Mutations in a nanobody designed against a PemK/MazF family toxin

The target is a bacterial PemK/MazF family toxin, the toxic partner in a type II toxin-antitoxin system. The site facing the binder, a nanobody (VHH), consists mostly of loops, together with a tryptophan on a strand. All structures and binding effects described here are computed, and none has been measured.

Target sequence: MTSNRPFPPASFPQIGEVYWVNLPNQPNDPHQPRTAIVISPNGRNKSCNDIIVVPTTSSAKFRAHPLVHVLLPAGEGGLKRNSIVRCDQVTTIDKSLLGSGALGSPIGAKYQEQIIRGVRRAIADPTA

Starting nanobody sequence: QVQLVESGGGLVQAGGSLRLSCAASGNIYNILDVGWYRQTPGSQRELVATIDNILGRRAGNTNYVDSVKGRFTISGDNAKNTVYLQMSSLKPEDTAVYYCNLTDINRPNKRVYLYWGQGTQVTVSS

Backbone model:
């Protein structure tokens, strides 16, 4: 480890990391900014100005749909609350819309797989 | 610019207690939440405890990882911009560097700022 900081940021957002973001396609959303999970591959995350994310919600009033939402426990990815990943809200955003750093380490591989499957279902992939 | 300073760590025997403090200074807009995390060498940082809604007179909502429930208590003192982690019944597996994290939001521009402290070592001997 070459840094004395407890959680040194990478030079670009990493797949599976959770960030606070302002979602540009919902400018009147009263719950913005939201946390979101980077799901684009690291090649894109490094080389392009934009990345692909899926937002989360911790709202007690949100009703999860099991095919397109994934439950994350508090602590996963640095999230401070139990959260629901809204895979049907997949969004491309400019990296400049990200908050100042990732909340924590990338979410576990099992959750990344569930989220990818949820996105595939949300875009009508019949094999998902 | 916001700075977080943790204190209160040290060496303690198993079964003992410590109180960690996280003091925030600088231009804070609106605190969304504060959390305590811990990390051992070679491992990823893990969440320990969080508190939100620490503004005003109301008690904030808290959350704890299962391994510390009933033993650790997170609390805040808004007058001092300080968050505490009271640790009781300490076990050797609680040995780690403990970091506090503060989430601040500038509501007019919706920009979120994450701040981390430098950490305080907690060592629990058997």
């Amino acid at each position: 480890m070459t840094s004395n900081r407890p959680f040194p940021p990478a030079s670009f957002p990493q797949i599976g990391e959770v960030y606070w973001v302002n979602l540009p396609n919902q400018p009147n959303d009263p719950h913005q900014p939201r946390t979101a999970i980077v799901i684009s591959p690291n090649g894109r995350n490094k080389s392009c100005n934009d990345i692909i994310v899926v937002p989360t919600t911790s709202s007690a009033k949100f009703r999860a749909h099991p095919l397109v939402h994934v439950l994350l426990p508090a602590g996963e990815g640095g999230l401070k609350r139990n959260s629901i990943v809204r895979c049907d809200q997949v969004t491309t955003i400019d990296k400049s819309l990200l908050g100042s750093g990732a909340l924590g380490s990338p979410i576990g591989a099992k959750y990344q797989e569930q989220i990818i499957r949820g996105v595939r279902r949300a875009i009508a992939d019949p094999t998902a | 610019q916001v700075q977080l300073v943790e204190s209160g760590g040290g060496l303690v025997q198993a079964g003992g207690s410590l109180r960690l403090s996280c003091a925030a200074s600088g231009n804070i807009y609106n605190i969304l939440d504060v959390g305590w995390y811990r990390q051992t060498p070679g491992s990823q940082r893990e969440l320990v405890a969080t508190i939100d809604n620490i503004l005003g007179r109301r008690a904030g909502n808290t959350n704890y990882v299962d391994s510390v429930k009933g033993r650790f208590t997170i609390s805040g003192d808004n007058a001092k911009n300080t968050v505490y982690l009271q640790m009781s019944s300490l076990k050797p597996e609680d040995t780690a560097v403990y970091y506090c994290n503060l989430t601040d939001i500038n509501r007019p521009n919706k920009r979120v700022y994450l701040y981390w402290g430098q950490g305080t070592q907690v060592t629990v001997s058997s």

Residues are numbered sequentially along each chain, without an antibody numbering scheme. In the starting model, binder residues D33, Y37, T50, N101 and T103 surround target K80, and binder D52 forms a salt bridge with target R81. Binder L32, T103 and V112 lie against target W20, while I105 and V112 touch target P33. The CDR3 backbone also hydrogen-bonds to target S100, and framework residues reach target F7, A74, G75 and S105. This design is the initial running best.

D33E, in CDR1, scores far below the starting design. The original aspartate rests against target K80 and forms a salt bridge with it, whereas the glutamate variant cannot be placed reliably on the target. Since the charge is unchanged, the extra methylene group may be the difficulty.

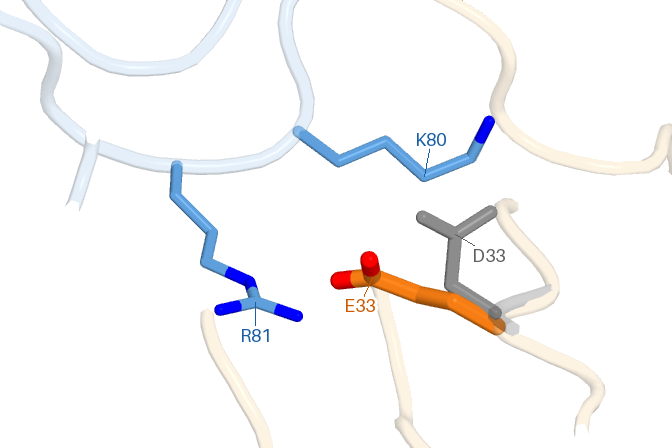
D33E is laid onto the earlier design's pose, with the old side chain in gray, the new one in orange and target K80 and R81 in blue. Each close-up shows one of several predicted models, with close polar atoms joined by dashes; the text counts only contacts that most of the models share.

With T103Y, in CDR3, predicted binding is much weaker. The threonine touches target W20 and hydrogen-bonds to target K80, and a tyrosine ring may be too large for the space between them. The model finds no dependable complex in which to check this, and the starting design is retained.

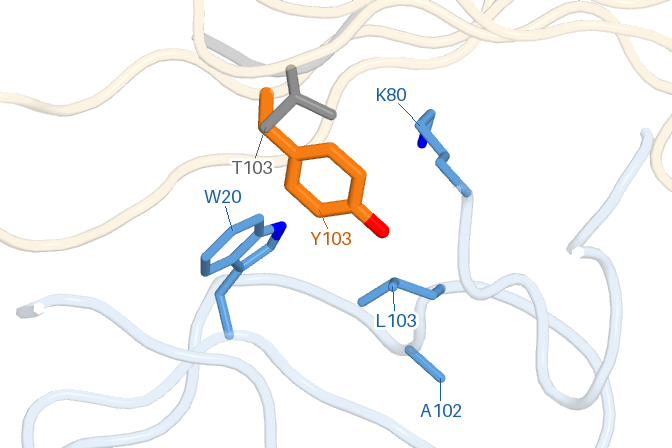
T103Y is shown with target W20, K80, A102 and L103.

L32I+T103D is predicted to strengthen binding and becomes the running best. Isoleucine in CDR1 lies against target W20, as leucine does. Aspartate at 103 keeps the contact with W20, adds a hydrogen bond to it, and replaces threonine's hydrogen bond to target K80 with a salt bridge. Binder D33 shifts its salt bridge from K80 to target R81, and binder N63 reaches target A74 and the K80 backbone. A carboxylate suits both an indole NH and a lysine amine, which may explain the gain, although neither mutation is tested alone.

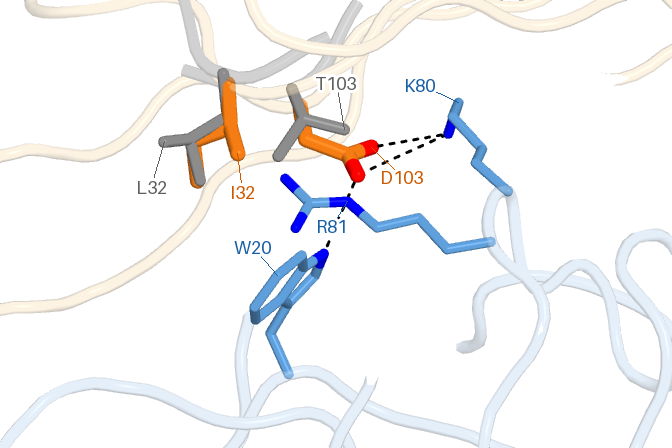
L32I+T103D is shown with target W20, K80 and R81.

R111L, in CDR3, leaves computed binding about the same. The arginine only grazes target S96, L98, G99 and S100, while leucine settles against target L97. Binder N109 and Y113 pick up contacts with target N22 and S100, respectively, but binder N63 loses its hold on target A74 and K80. These changes may offset one another, and the mutation is not kept.

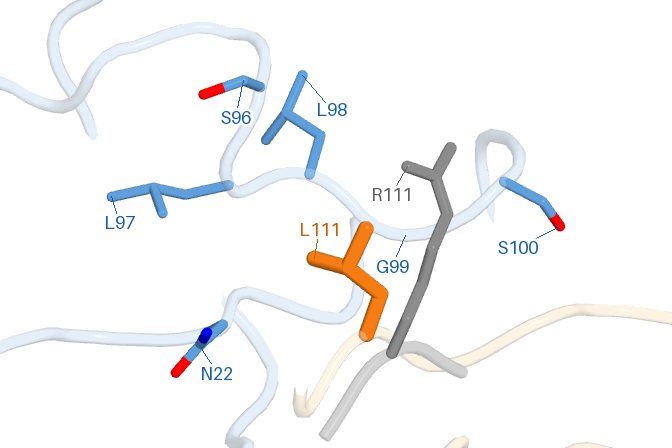
R111L appears beside target N22 and the segment from S96 to S100.

K110N scores roughly level with the running best and is not carried forward. This CDR3 position trades lysine's contact with target Q32 for a hydrogen bond between asparagine and target N22. A new hydrogen bond need not bring a net benefit when another contact is given up.

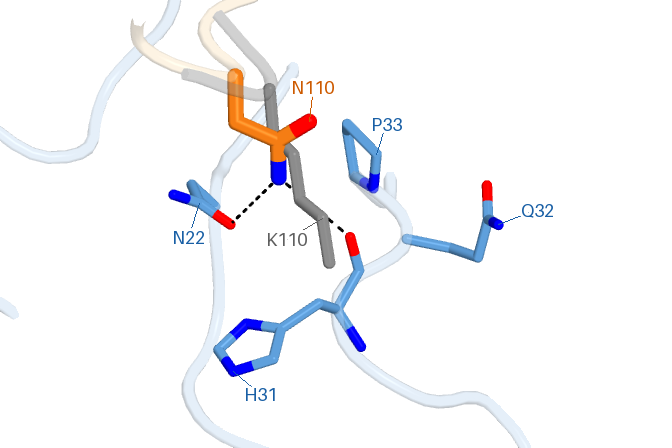
K110N is shown with target N22, H31, Q32 and P33.

Computed binding goes down sharply with D103Y, so the aspartate stays. The mutation removes the carboxylate that links target W20 and K80, and the model no longer settles on a binding arrangement. Tyrosine fares badly here whether it replaces threonine or aspartate, which suggests a problem of bulk beyond the loss of charge.

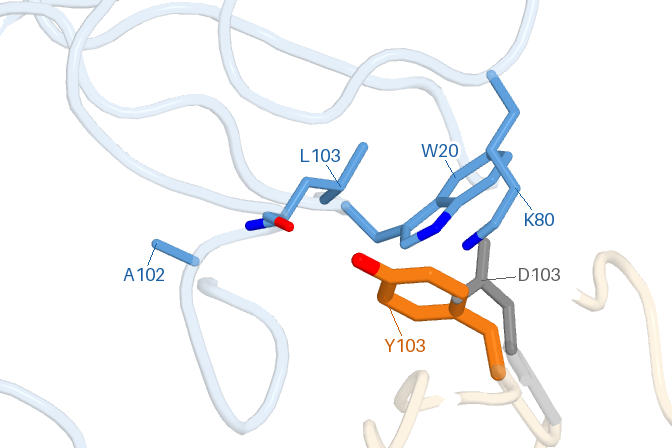
D103Y is shown with target W20, K80, A102 and L103.

The CDR2 variant T50Y is less likely to bind, by the model, and is set aside. Threonine touches target K80 and hydrogen-bonds to its backbone. Tyrosine gives up that bond, lies against both K80 and R81, and hydrogen-bonds to R81. Meanwhile, binder N63 loses its contacts with target A74 and K80, and binder D103 no longer sits closely against target W20. The larger ring appears to make its contacts at the expense of others.

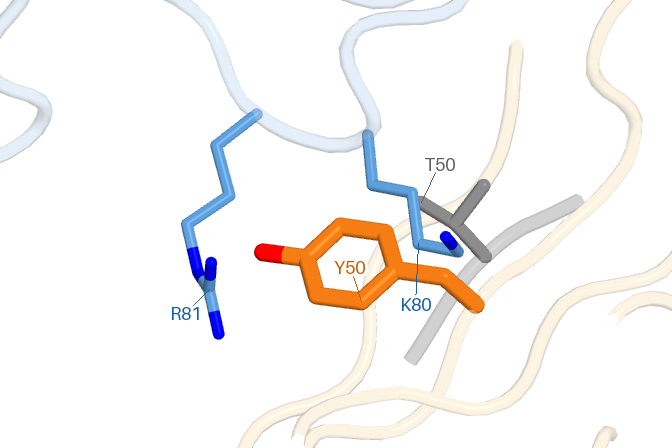
T50Y appears next to target K80 and R81.

I105Y, in CDR3, makes predicted binding stronger and joins L32I+T103D in the running best. Like isoleucine, tyrosine rests on target P33, but it also hydrogen-bonds to target N22. Aromatic rings pair well with proline, and tyrosine plausibly helps by offering both a ring and a polar tip. In the framework, Q39 gains contact with target F7, and R45 hydrogen-bonds to the backbone of target A102 and L103, so some of the benefit may arise farther away.

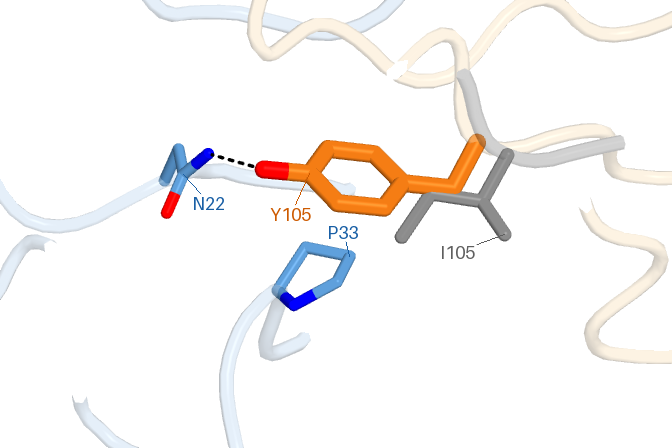
I105Y is shown with target N22 and P33.

I32V+T50H scores below the running best, and neither mutation is kept. Valine preserves the contact with target W20. Histidine preserves threonine's interactions with target K80, including the backbone hydrogen bond, and also touches R81, so the local contacts do not explain the decline. Elsewhere, binder Q39 and Y99 part from target F7, and binder R45 loses its bond to target A102 while gaining contact with P6. The effects of the two mutations cannot be separated.

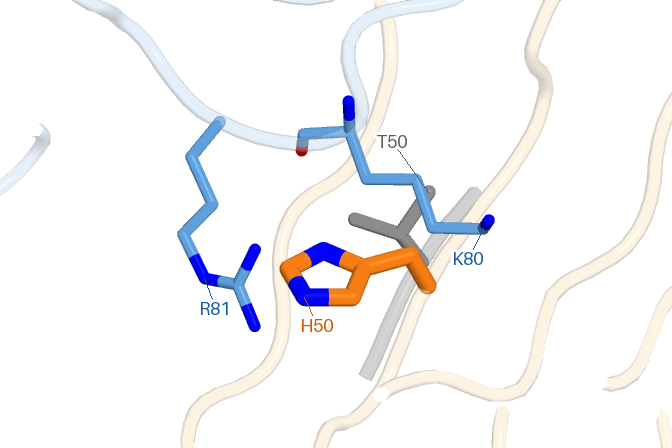
T50H is shown with target K80 and R81.

D52R+Y113D is predicted to weaken binding greatly and is discarded. In the running best, D52 of CDR2 makes only glancing contact with target R81, and Y113 of CDR3 lies against target S100. The variant yields no trustworthy placement. An arginine near target K80 and R81 could be repelled, and losing the ring at 113 could loosen CDR3, but either or both might be responsible.

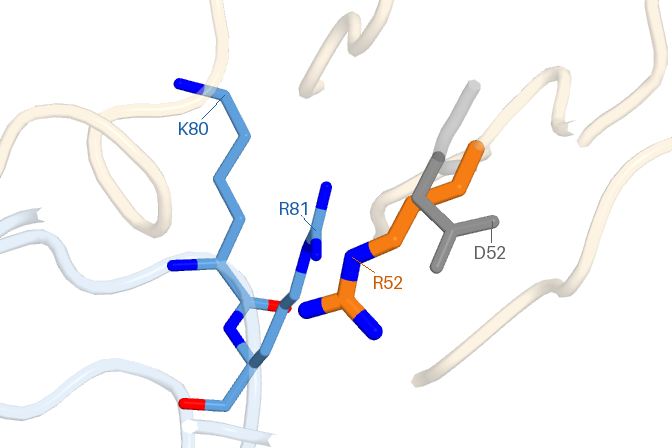
D52R is laid onto the earlier design's pose beside target K80 and R81.

With N101Y, in CDR3, computed binding goes up, and this variant becomes the running best. Asparagine hydrogen-bonds to target K80, whereas tyrosine lies against it. Lysine has a long hydrocarbon stem beneath its charge, and covering that stem with a ring may be worth more than the lost bond. Binder D33 sits less closely against K80 but moves its salt bridge back there from R81. Binder Y37 gains a hydrogen bond to the target L103 backbone as R45 loses one, and the backbone of binder N61 bonds to target R81.

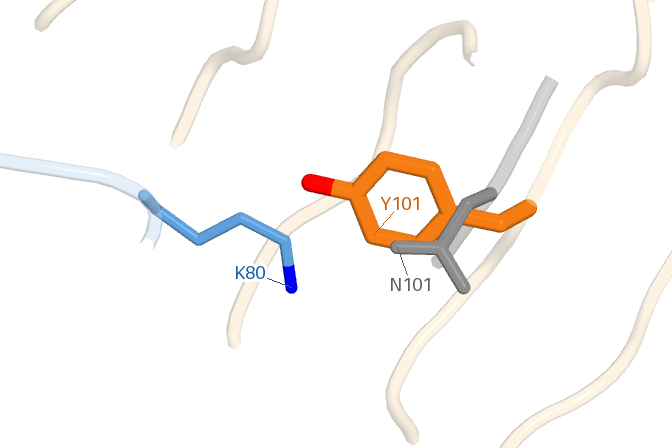
N101Y appears beside target K80.

Predicted binding is weaker for I32L+D103T, which restores the starting residues at both positions. Leucine touches target P33 as well as W20. Threonine stays against W20 but lacks aspartate's hydrogen bond to it and salt bridge to target K80. Binder D33 also loses its K80 salt bridge, although binder Y37 gains a hydrogen bond there. The result is consistent with a preference for acids around this lysine, but again concerns the pair of mutations. I32 and D103 are retained.

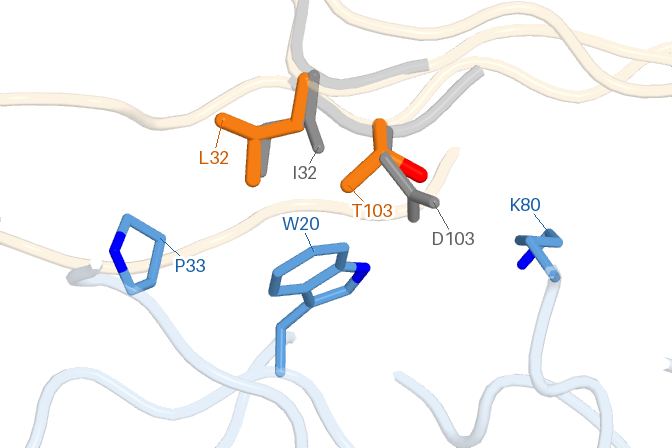
I32L+D103T is shown with target W20, P33 and K80.

D33G scores far below the running best and is dropped. Glycine has no side chain to sustain the salt bridge with target K80 and makes no persistent contact of its own. The backbone hydrogen bonds from binder N61 and T62 to target R81 also vanish, suggesting that the aspartate helps hold this target loop in place. New contacts from binder Y105 and K110 to target N22 do not compensate.

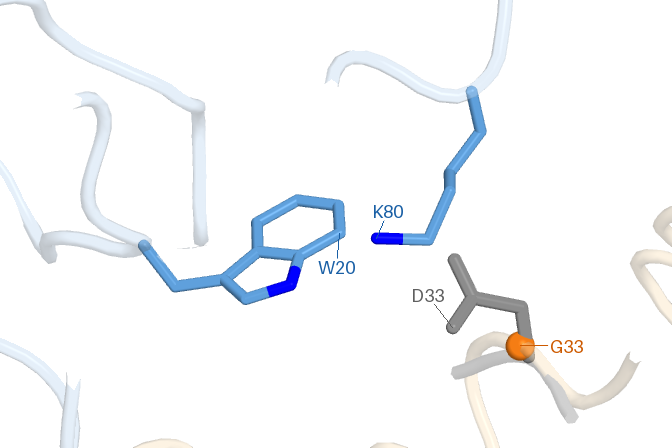
D33G is shown with target W20 and K80.

By the model, I32R+Y101Q is much less likely to bind, and the running best stands. Arginine keeps the contact with target W20, reaches P33, and hydrogen-bonds to the backbone of H31 and P33. Glutamine replaces the ring's contact with target K80 by a hydrogen bond. Binder Y37 comes away from target K80 and L103, and the salt bridge from binder D33 switches to R81. A disturbed enclosure around K80 may outweigh the added bonds, though neither mutation is isolated.

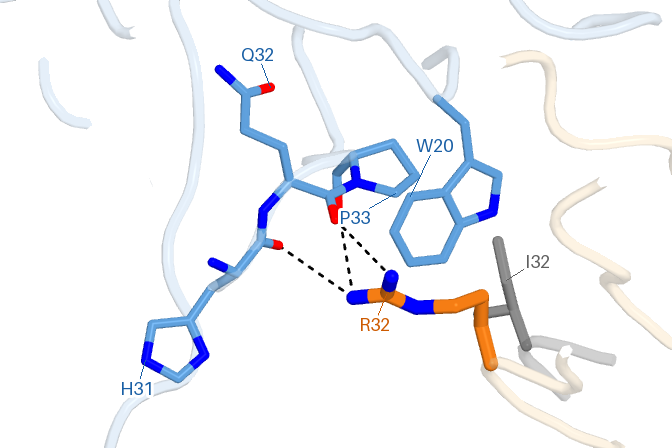
I32R is shown with target W20, H31, Q32 and P33.

Y101L brings a large fall in computed binding and is not adopted. Leucine still touches target K80, and some contacts appear elsewhere, but binder Y37, R45 and N61 lose their hydrogen bonds to target L103, A102 and R81, respectively. Hydrophobic contact alone therefore seems insufficient at 101. Tyrosine's flat shape, reach or hydroxyl may support the surrounding interface.

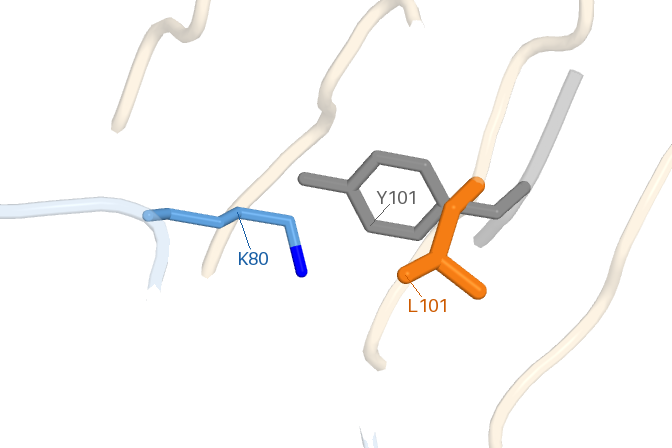
Y101L appears beside target K80.

For D33T, predicted binding is far weaker, and aspartate is kept. The salt bridge with target K80 gives way to only marginal contact with W20 and K80. Framework residues Q39, Q44 and R45 also lose interactions with target F7, S105 and A102, respectively. Together with the glutamate and glycine variants, this suggests that position 33 needs both the charge and the short reach of aspartate.

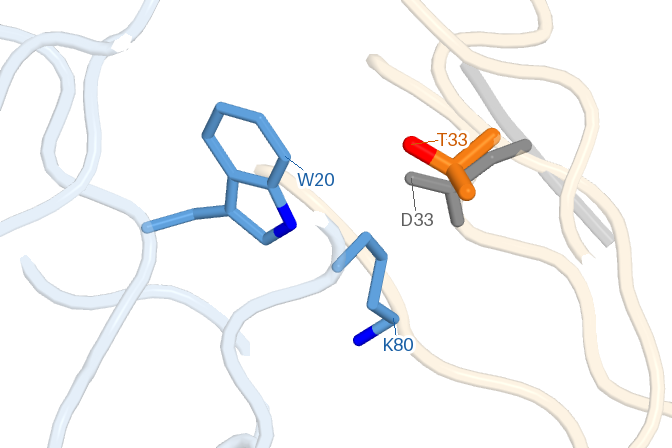
D33T is shown with target W20 and K80.

The best design overall is L32I+N101Y+T103D+I105Y. Its predicted binding is far stronger than that of the starting nanobody, and its interface is modelled with confidence.

Final nanobody sequence: QVQLVESGGGLVQAGGSLRLSCAASGNIYNIIDVGWYRQTPGSQRELVATIDNILGRRAGNTNYVDSVKGRFTISGDNAKNTVYLQMSSLKPEDTAVYYCYLDDYNRPNKRVYLYWGQGTQVTVSS

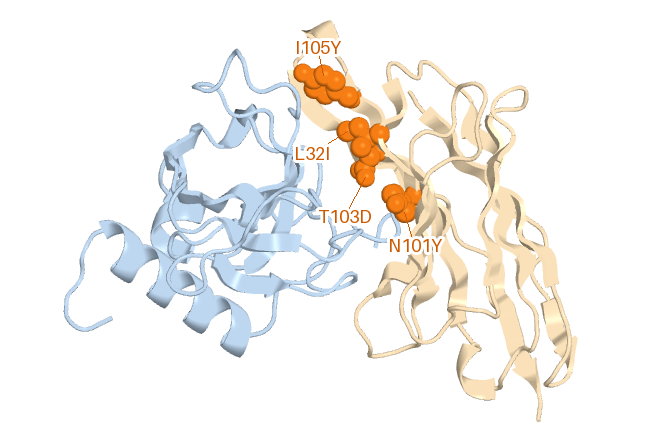
The whole final complex is shown with the target in pale blue, the binder in pale orange and the side chains that differ from the start as orange spheres.

The predictions favor a binder that encloses target K80 with short acids and aromatic rings: aspartates at binder positions 33 and 103 for the charge, and tyrosine at 101, alongside Y37, for close contact. Binder D103 also hydrogen-bonds to target W20, which is covered by the aliphatic I32 and V112, although the benefit of D103 is seen only together with I32. Tyrosine at binder position 105 suits target P33 and N22. Backbone hydrogen bonds to target R81 and S100 and framework contacts with target P6 and F7 complete the core of the modelled interface, while binder positions 110 and 111 tolerate the replacements tried.

The predictions argue against lengthening or neutralizing binder D33, placing tyrosine at 103 or 50, and exchanging the ring at 101 for leucine. Histidine at 50 and arginine at 32 or 52 are also suspect, though each is seen only with a second mutation. Above all, they favor preserving the fit around target K80 over adding contacts that disturb it.